User: A tryptophan sits among leucines, an isoleucine and a valine at this site on a Streptomyces phosphopantetheine binding protein. How does my minibinder meet that surface?

Target: MSPHGSHRRDACDLLVADLVVQALAEQGLPAPDAGELVGNTELRSLDLALLGLSSLDWIALASRIEDAIGTEIPDRVLVRAESRCVAGWGEAVFAARTAHENEKTHGRKGWEE

Starting binder: SDEEIDEKIDRAYKILKRQTDKDSEKGREFIKSFEEFRERRKKGGGDPDEALDRMFDFLNSLN

Computed backbone of the complex, before any changes:
Amino acid sequence: MSPHGSHRRDACDLLVADLVVQALAEQGLPAPDAGELVGNTELRSLDLALLGLSSLDWIALASRIEDAIGTEIPDRVLVRAESRCVAGWGEAVFAARTAHENEKTHGRKGWEE
Amino acid sequence: SDEEIDEKIDRAYKILKRQTDKDSEKGREFIKSFEEFRERRKKGGGDPDEALDRMFDFLNSLN
């Protein structure tokens, strides 16, 4: 198991958590600490709707995340209730950033061509 | 603002159309009802929170 993968994933979770906390604060809602959202197993899997965000709020939040990472979050992540949480969106951010980085290194280039 | 809300509605509509099988009768019916909401919204009517909640509930029922 690679420690680099775990650390890079935690940074993606923290990006999401920071923006979730900001969104809750902007709505005047109680907000957990961003570190707790990442580190607490129950909180990182908690549906964003159960934190009090409406569908308008978390669509706006998704747009903020996409602006921060420079690429879109897949629709299925936004739609599926079981992935609509810090951990699920963090996984999507991690996957999107990993794919973006591979394109920069010309990932389809091979010596057999 | 109304412009910010309308942008979110437009994004929701794109998600709905991409995630719904248009060959499905239920899919076509829901898309049409959402389009009717979008027309009401242009006149300052409709409830965006309710409409979007219903859309995501519909999409989750497909998965």

Reply: Every structure and binding effect here is computed, not measured. From binder helix 3, F56 rests against that tryptophan, target W58, while L52 and L59 cover nearby nonpolar side chains. From binder helix 1, R11 and R18 form salt bridges with target E66 and D75. Each variant carries substitutions in the parent, meaning the best binder so far.

User: Is binding diminished in the I15->H, Q19->Y, L59->I variant?

Reply: Yes, predicted binding is greatly diminished. In the parent, I15 and Q19 of helix 1 lie against target D75, and L59 meets target V79. The variant has no reliable pose, so its contacts are unknown. The new rings may crowd the area around target D75, but that is an inference.

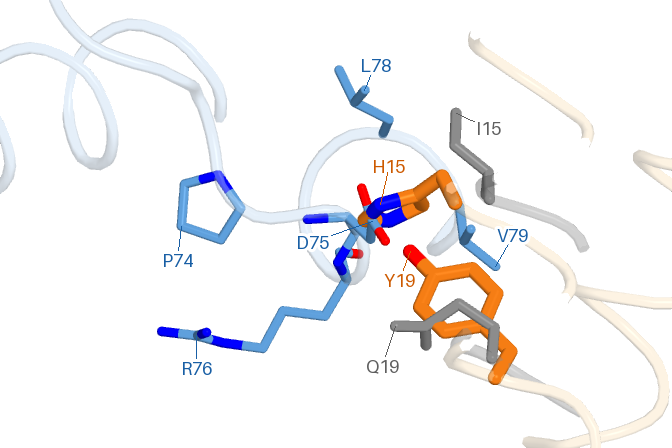
I15->H and Q19->Y overlaid on the parent's pose near target D75 and V79, with old side chains gray, new ones orange and target residues blue. These views use one predicted model apiece and draw its polar contacts as dashes; the discussion ignores those that don't recur across predictions.

User: If we make D49->Q, F56->A and L59->A, do we lose affinity?

Reply: Yes, predicted affinity falls, and the binder sits differently. Its F56 spans target S55, W58, I59 and V79, whereas alanine meets only target L56. Binder A59 just grazes the surface, and Q49 loses the aspartate's contact with target L56. Stripping large nonpolar side chains from helix 3 probably removes what seats it.

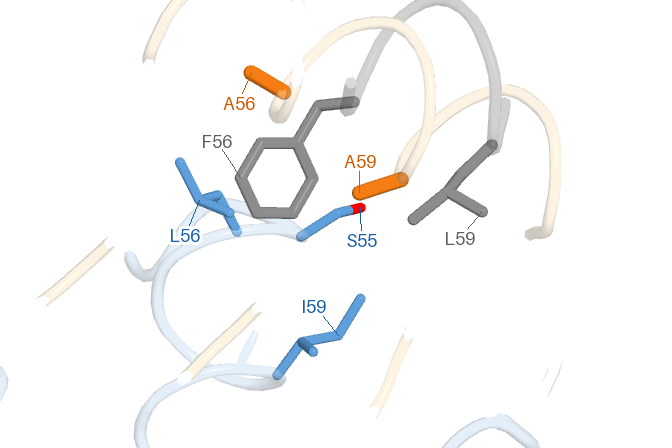
F56->A and L59->A near target S55, L56 and I59, with the parent overlaid on the variant's pose.

User: Choose one label for I5->K, A12->E and R18->Q: beneficial, detrimental or neutral.

Reply: Strongly detrimental in the prediction, with no dependable placement. Neutral glutamine cannot keep binder R18's salt bridge to target D75, and glutamate puts a charge where binder A12 brushes the nonpolar target I59. Either could hurt. Binder I5 has no steady contact to lose in this parent.

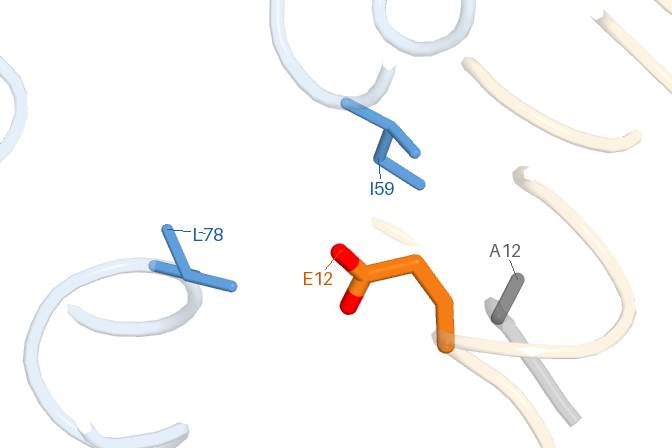
A12->E on the parent's pose, beside target I59 and L78.

User: Is binding enhanced by R11->I, R18->K and D53->S?

Reply: No, it is predicted to be much diminished, and no clear pose emerges. Isoleucine can reproduce neither binder R11's salt bridge to target E66 nor its hydrogen bond to target S63. The other substitutions shorten the partners of target D75 and S55, so the cause may be shared.

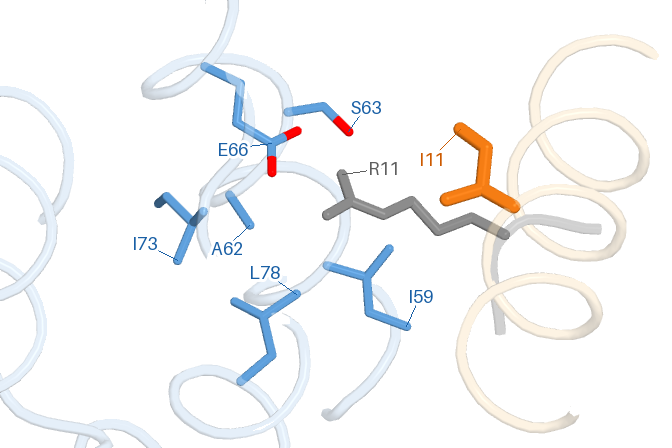
R11->I on the parent's pose, among target I59, S63 and E66.

User: Does E7->R with D49->N diminish binding?

Reply: No, predicted binding is enhanced, and this variant becomes the parent. Binder D49 only leans on target L56, while N49 also hydrogen bonds to the backbone of target S55 and L56. Unlike a carboxylate, an amide can both donate and accept hydrogen bonds, which may suit this spot. Binder I5 and P48 now reach target L56 too. Binder R7 has no steady contact, though its charge could still contribute.

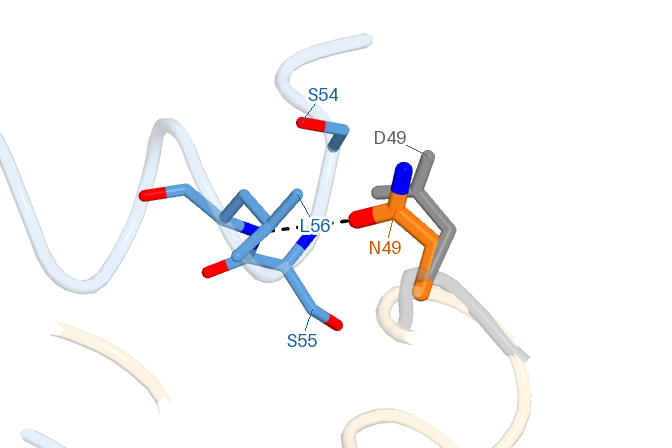
D49->N beside target S54, S55 and L56.

User: Do we lose affinity with I5->W, N49->L and L52->Y?

Reply: Yes, computed affinity falls sharply, leaving the pose uncertain. All three parent residues gather around target L56. Leucine lacks the hydrogen-bonding amide of binder N49, and the bulky aromatic rings may not fit that corner.

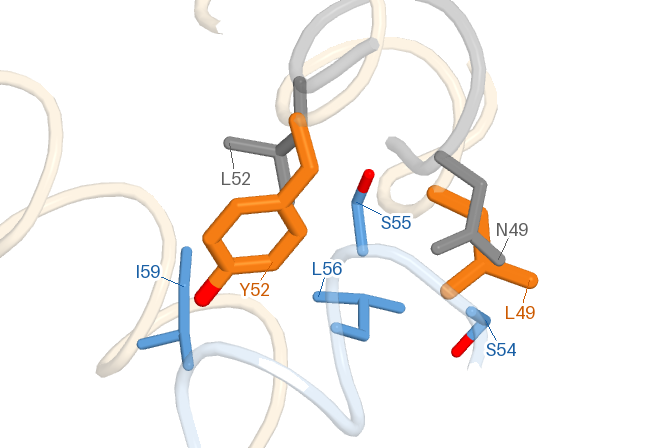
L52->Y and N49->L on the parent's pose, near target S55, L56 and I59.

User: Is R11->Y with N60->D beneficial, detrimental or neutral?

Reply: Detrimental, by a wide predicted margin. Binder Y11 lies against target I59 and A62 and hydrogen bonds to E66, but the arginine's salt bridge and its bond to target S63 are gone. Binder D60 gives up the asparagine's bond to the target A81 backbone and only skims V79. Polar contacts suffer on both helices, so neither substitution can be singled out.

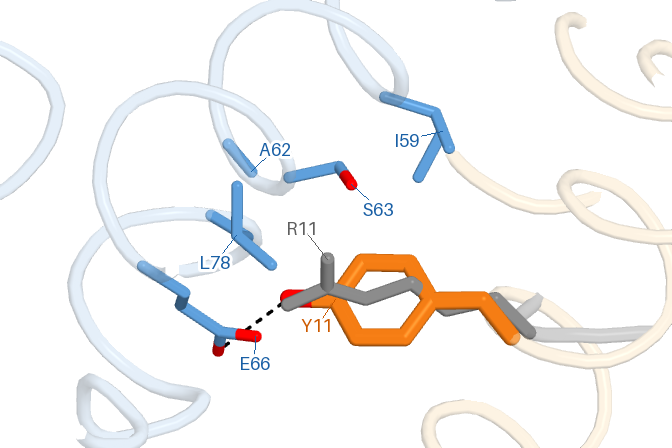
R11->Y among target I59, A62, S63 and E66.

User: Does the R11->K, Q19->V, N60->D variant enhance binding?

Reply: No, modelled binding is greatly diminished. Binder K11 keeps the salt bridge to target E66 but not the bond to S63. Binder V19 touches target D75 and R76 without the glutamine's hydrogen bond to D75. Binder D60 again loses the target A81 backbone, and binder L52 leaves target I59. These losses may add up.

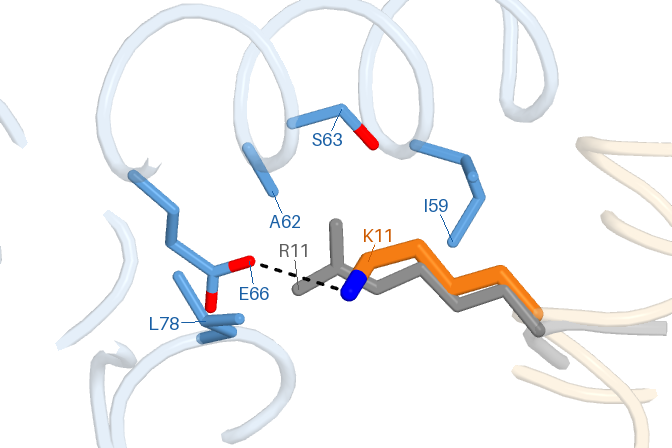
R11->K beside target I59, S63 and E66.

User: Is binding diminished by R11->L, N49->D and N63->Q?

Reply: Yes, severely, according to a prediction that settles on no pose. Leucine has no charge to offer target E66, and aspartate removes the binder's amide beside target S55 and L56. The parent's terminal N63 bonds to target R80 through its own backbone, so the effect of changing that side chain is unclear.

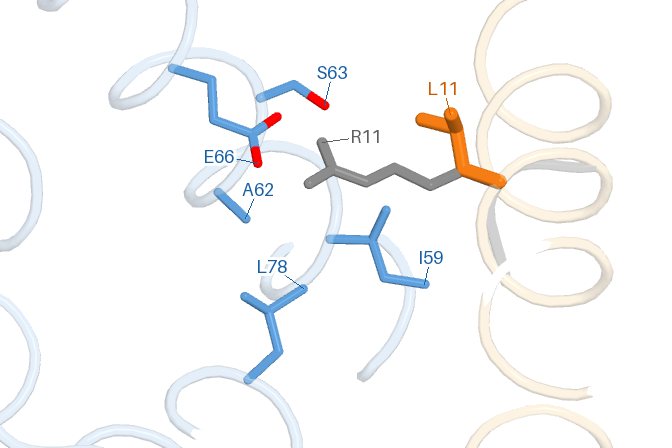
R11->L on the parent's pose, facing target I59, S63 and E66.

User: If we make D53->T and L59->Y, does affinity drop?

Reply: Yes, it is expected to drop. Binder T53 still hydrogen bonds to target S55, now through its backbone as well, and binder Y59 still meets target V79. Helix 1 even gains packing on target I59 and V79. However, binder Q19 loses its bond to target D75, and binder P48 and L52 come away from target L56 and I59, respectively. The new contacts apparently do not repay those losses.

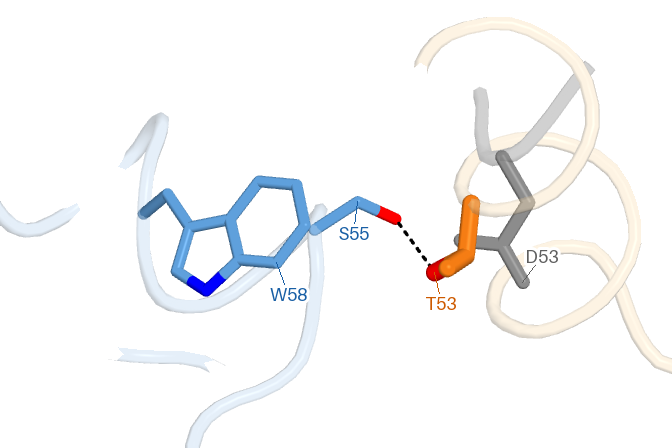
D53->T next to target S55 and W58.

User: Which label fits R11->Y, I15->L and N60->E: beneficial, detrimental or neutral?

Reply: Heavily detrimental, as modelled. Binder L15 stays against target D75, and binder E60 trades the target A81 backbone for a salt bridge with R84. Meanwhile, binder Y11 replaces the salt bridge to target E66 with a hydrogen bond, and binder Q19 loses its bond to target D75. Both Y11 variants fare badly, suggesting that a ring is a poor substitute for positive charge there.

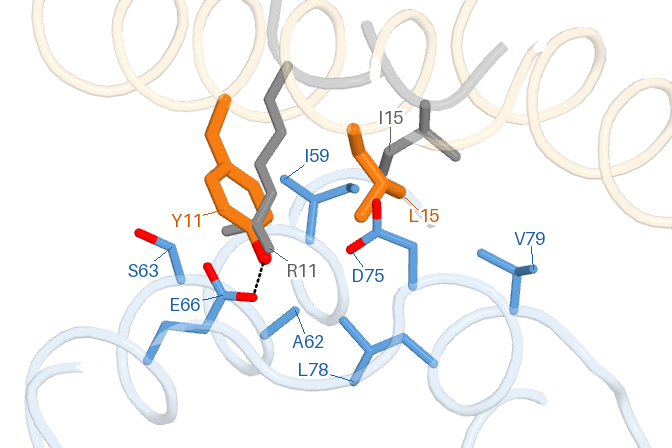
R11->Y and I15->L with target I59, E66, D75 and V79.

User: Is binding enhanced with R18->F, N49->D and D53->P?

Reply: No, computed binding is far weaker, with no trustworthy pose. Phenylalanine cannot form a salt bridge with target D75, and the binder's N49 amide is lost again. Proline removes the side chain that bonds to target S55 and, lacking a backbone NH, may also distort binder helix 3.

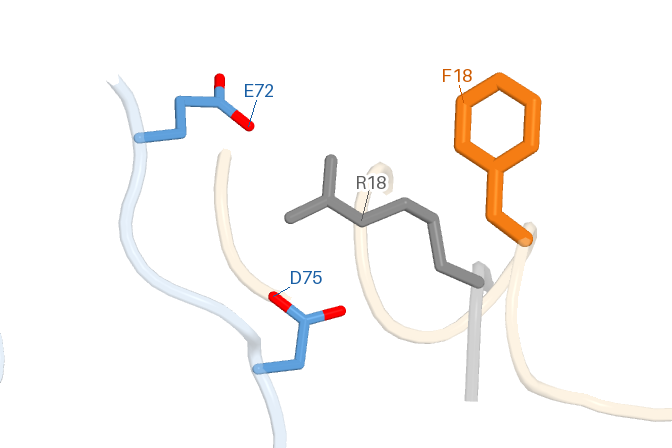
R18->F on the parent's pose, near target E72 and D75.

User: Is binding diminished in the R18->H, F56->Y, N60->D variant?

Reply: Yes, the predicted loss is large, and the binder's placement is unresolved. Histidine is shorter than arginine and mostly neutral, making it a doubtful partner for target D75. Tyrosine brings a hydroxyl to the largely nonpolar patch by target W58, where burial could be costly. The share due to binder D60 is unknown.

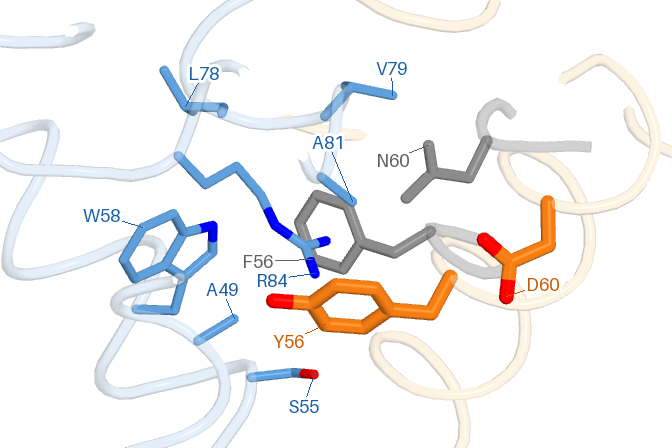
F56->Y and N60->D on the parent's pose, around target W58, V79, A81 and R84.

User: Do I5->R, L59->Y and N63->L cost us affinity?

Reply: Yes, modelled affinity falls steeply. The parent's I5 and L59 rest on target L56 and V79, and its N63 backbone bonds to target R80. A charge and a larger ring may suit those nonpolar partners poorly, though without a credible pose this is conjecture.

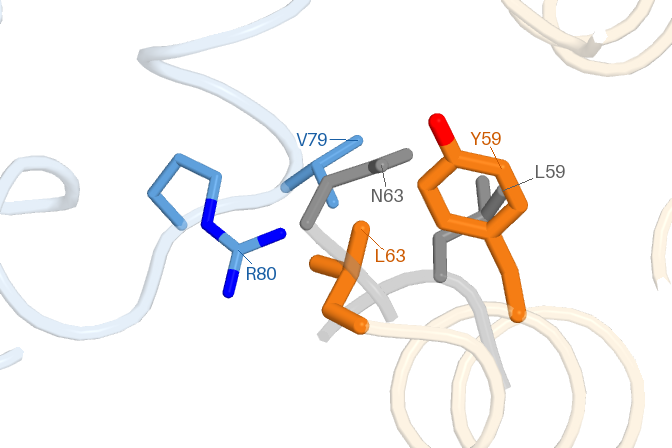
L59->Y and N63->L on the parent's pose, by target V79 and R80.

User: Would you call R11->L, R18->K and D53->K beneficial, detrimental or neutral?

Reply: Highly detrimental in the prediction, again without a settled pose. The parent uses these positions to engage target E66, D75 and S55. Leucine removes one charge, lysine shortens another's reach, and D53->K reverses the third, so several polar links are probably disturbed together.

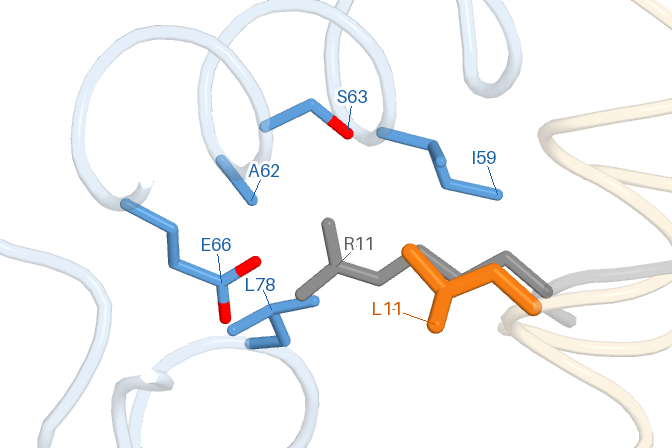
R11->L on the parent's pose, with target I59, A62 and E66.

User: Is binding enhanced by K8->L, R11->K and N63->Q?

Reply: Yes, predicted binding is enhanced, making this the new parent. Binder L8 covers target L56, I59 and A60 as lysine does, but brings no charge to that nonpolar patch, a plausible source of the gain. Binder K11 keeps the salt bridge to target E66 while losing the bond to S63. Binder Q63 only brushes target R80, and binder F56 and N60 lose their links to target V79 and A81. The contacts alone do not explain the improvement, and L8 is not tested by itself.

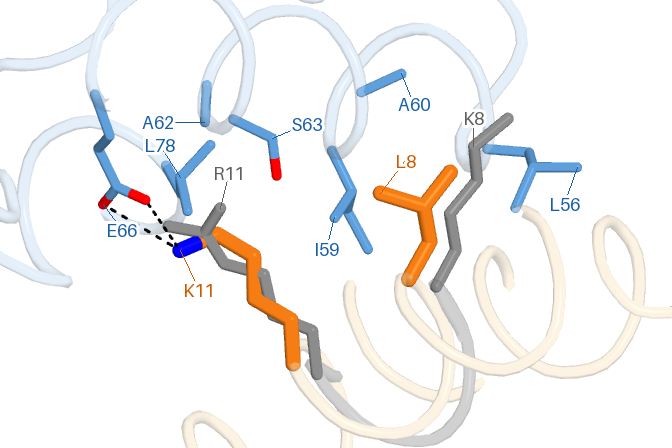
R11->K and K8->L against target L56, I59, A60 and E66.

User: If we make I5->T, I15->L and Q19->V, do we lose affinity?

Reply: Yes, expected affinity falls. Binder T5 still touches target L56, binder L15 extends to target L78 and V79, and binder R7 and K11 pick up target S63. Against that, binder V19 cannot make the glutamine's hydrogen bond to target D75, and binder L52 slips off target I59. Those losses may outweigh the additions.

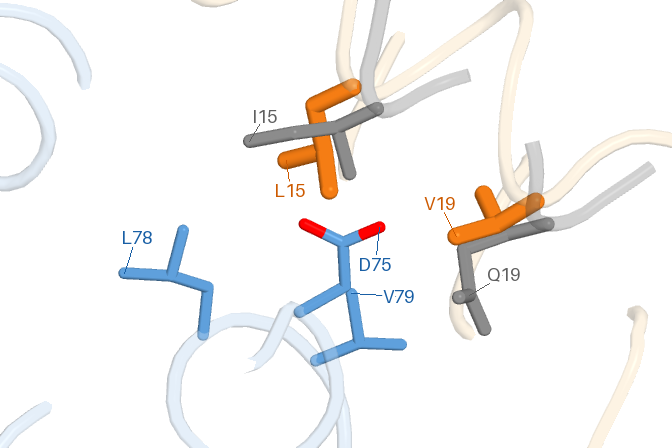
I15->L and Q19->V beside target D75, L78 and V79.

User: Does binding diminish with I15->Y, L52->G and N60->W?

Reply: Yes, it is predicted to diminish greatly, with no convincing pose. Glycine removes binder L52's packing on target S55, L56 and I59 and tends to loosen a helix. The large rings may also fit poorly near target D75 and V79.

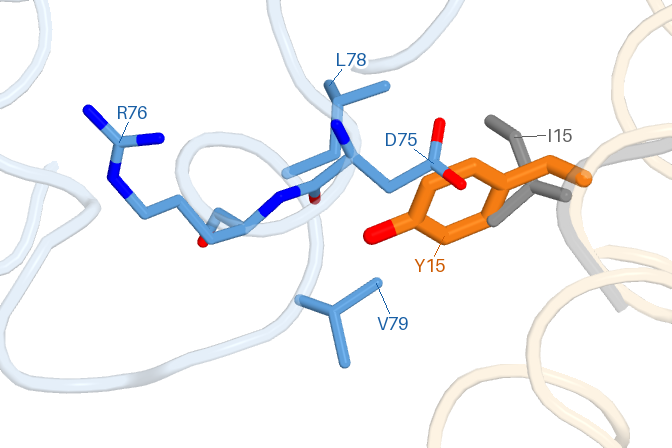
I15->Y on the parent's pose, near target D75, R76, L78 and V79.

User: Choose a label for I5->T, F30->M and N60->D: beneficial, detrimental or neutral.

Reply: Beneficial, as computed, and all three substitutions are kept. Binder N60 merely grazes target V79 and R84, whereas D60 forms a salt bridge with that arginine. Binder T5 stays on target L56, binder R7 gains a hydrogen bond to target S63, and M30 in binder helix 2 makes no steady contact. The new charge pair may help, but earlier D60 variants fare badly without showing it, so any benefit seems to depend on the surrounding sequence.

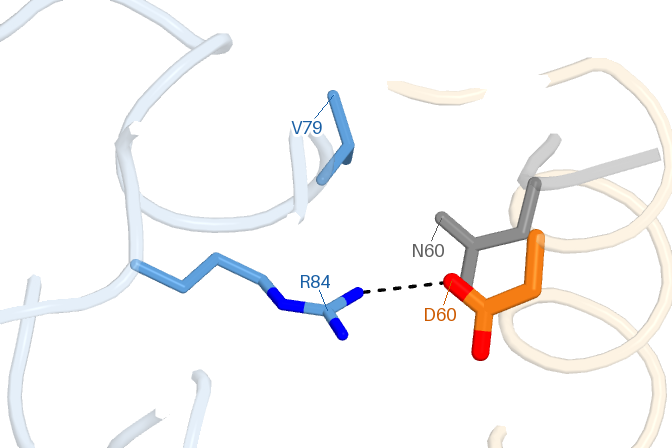
N60->D with target V79 and R84.

User: Which design comes out best overall?

Reply: That variant, which is predicted to bind far better than the start and has a confidently modelled interface. It carries I5->T, E7->R, K8->L, R11->K, F30->M, D49->N, N60->D and N63->Q.

Its sequence is: SDEETDRLIDKAYKILKRQTDKDSEKGREMIKSFEEFRERRKKGGGDPNEALDRMFDFLDSLQ

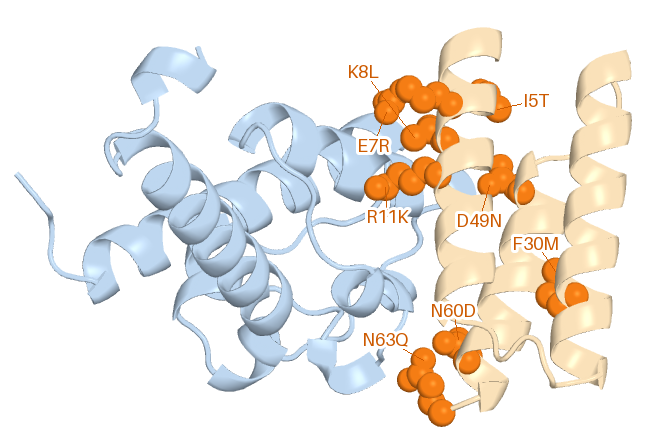
The whole final complex, with the target pale blue, the binder pale orange and side chains that differ from the start as orange spheres.

User: What does this target want from a binder?

Reply: The predictions favor a nonpolar center: binder L8 over target L56, I59 and A60, binder L52 beside target L56, binder F56 against target W58, and binder L59 on target V79.

Around it, they favor matched polar partners. On helix 1, that means lysine or arginine at 11 for target E66, with R18 and Q19 for target D75. On helix 3, it means N49 for the backbone of target S55 and L56, D53 for target S55 and, in the final setting, D60 for target R84.

They disfavor uncharged residues at binder positions 11 and 18, shrinking L52 or F56, proline within helix 3, and new aromatic rings at the interface. Every variant combines substitutions, so these preferences are inferred from patterns across the designs.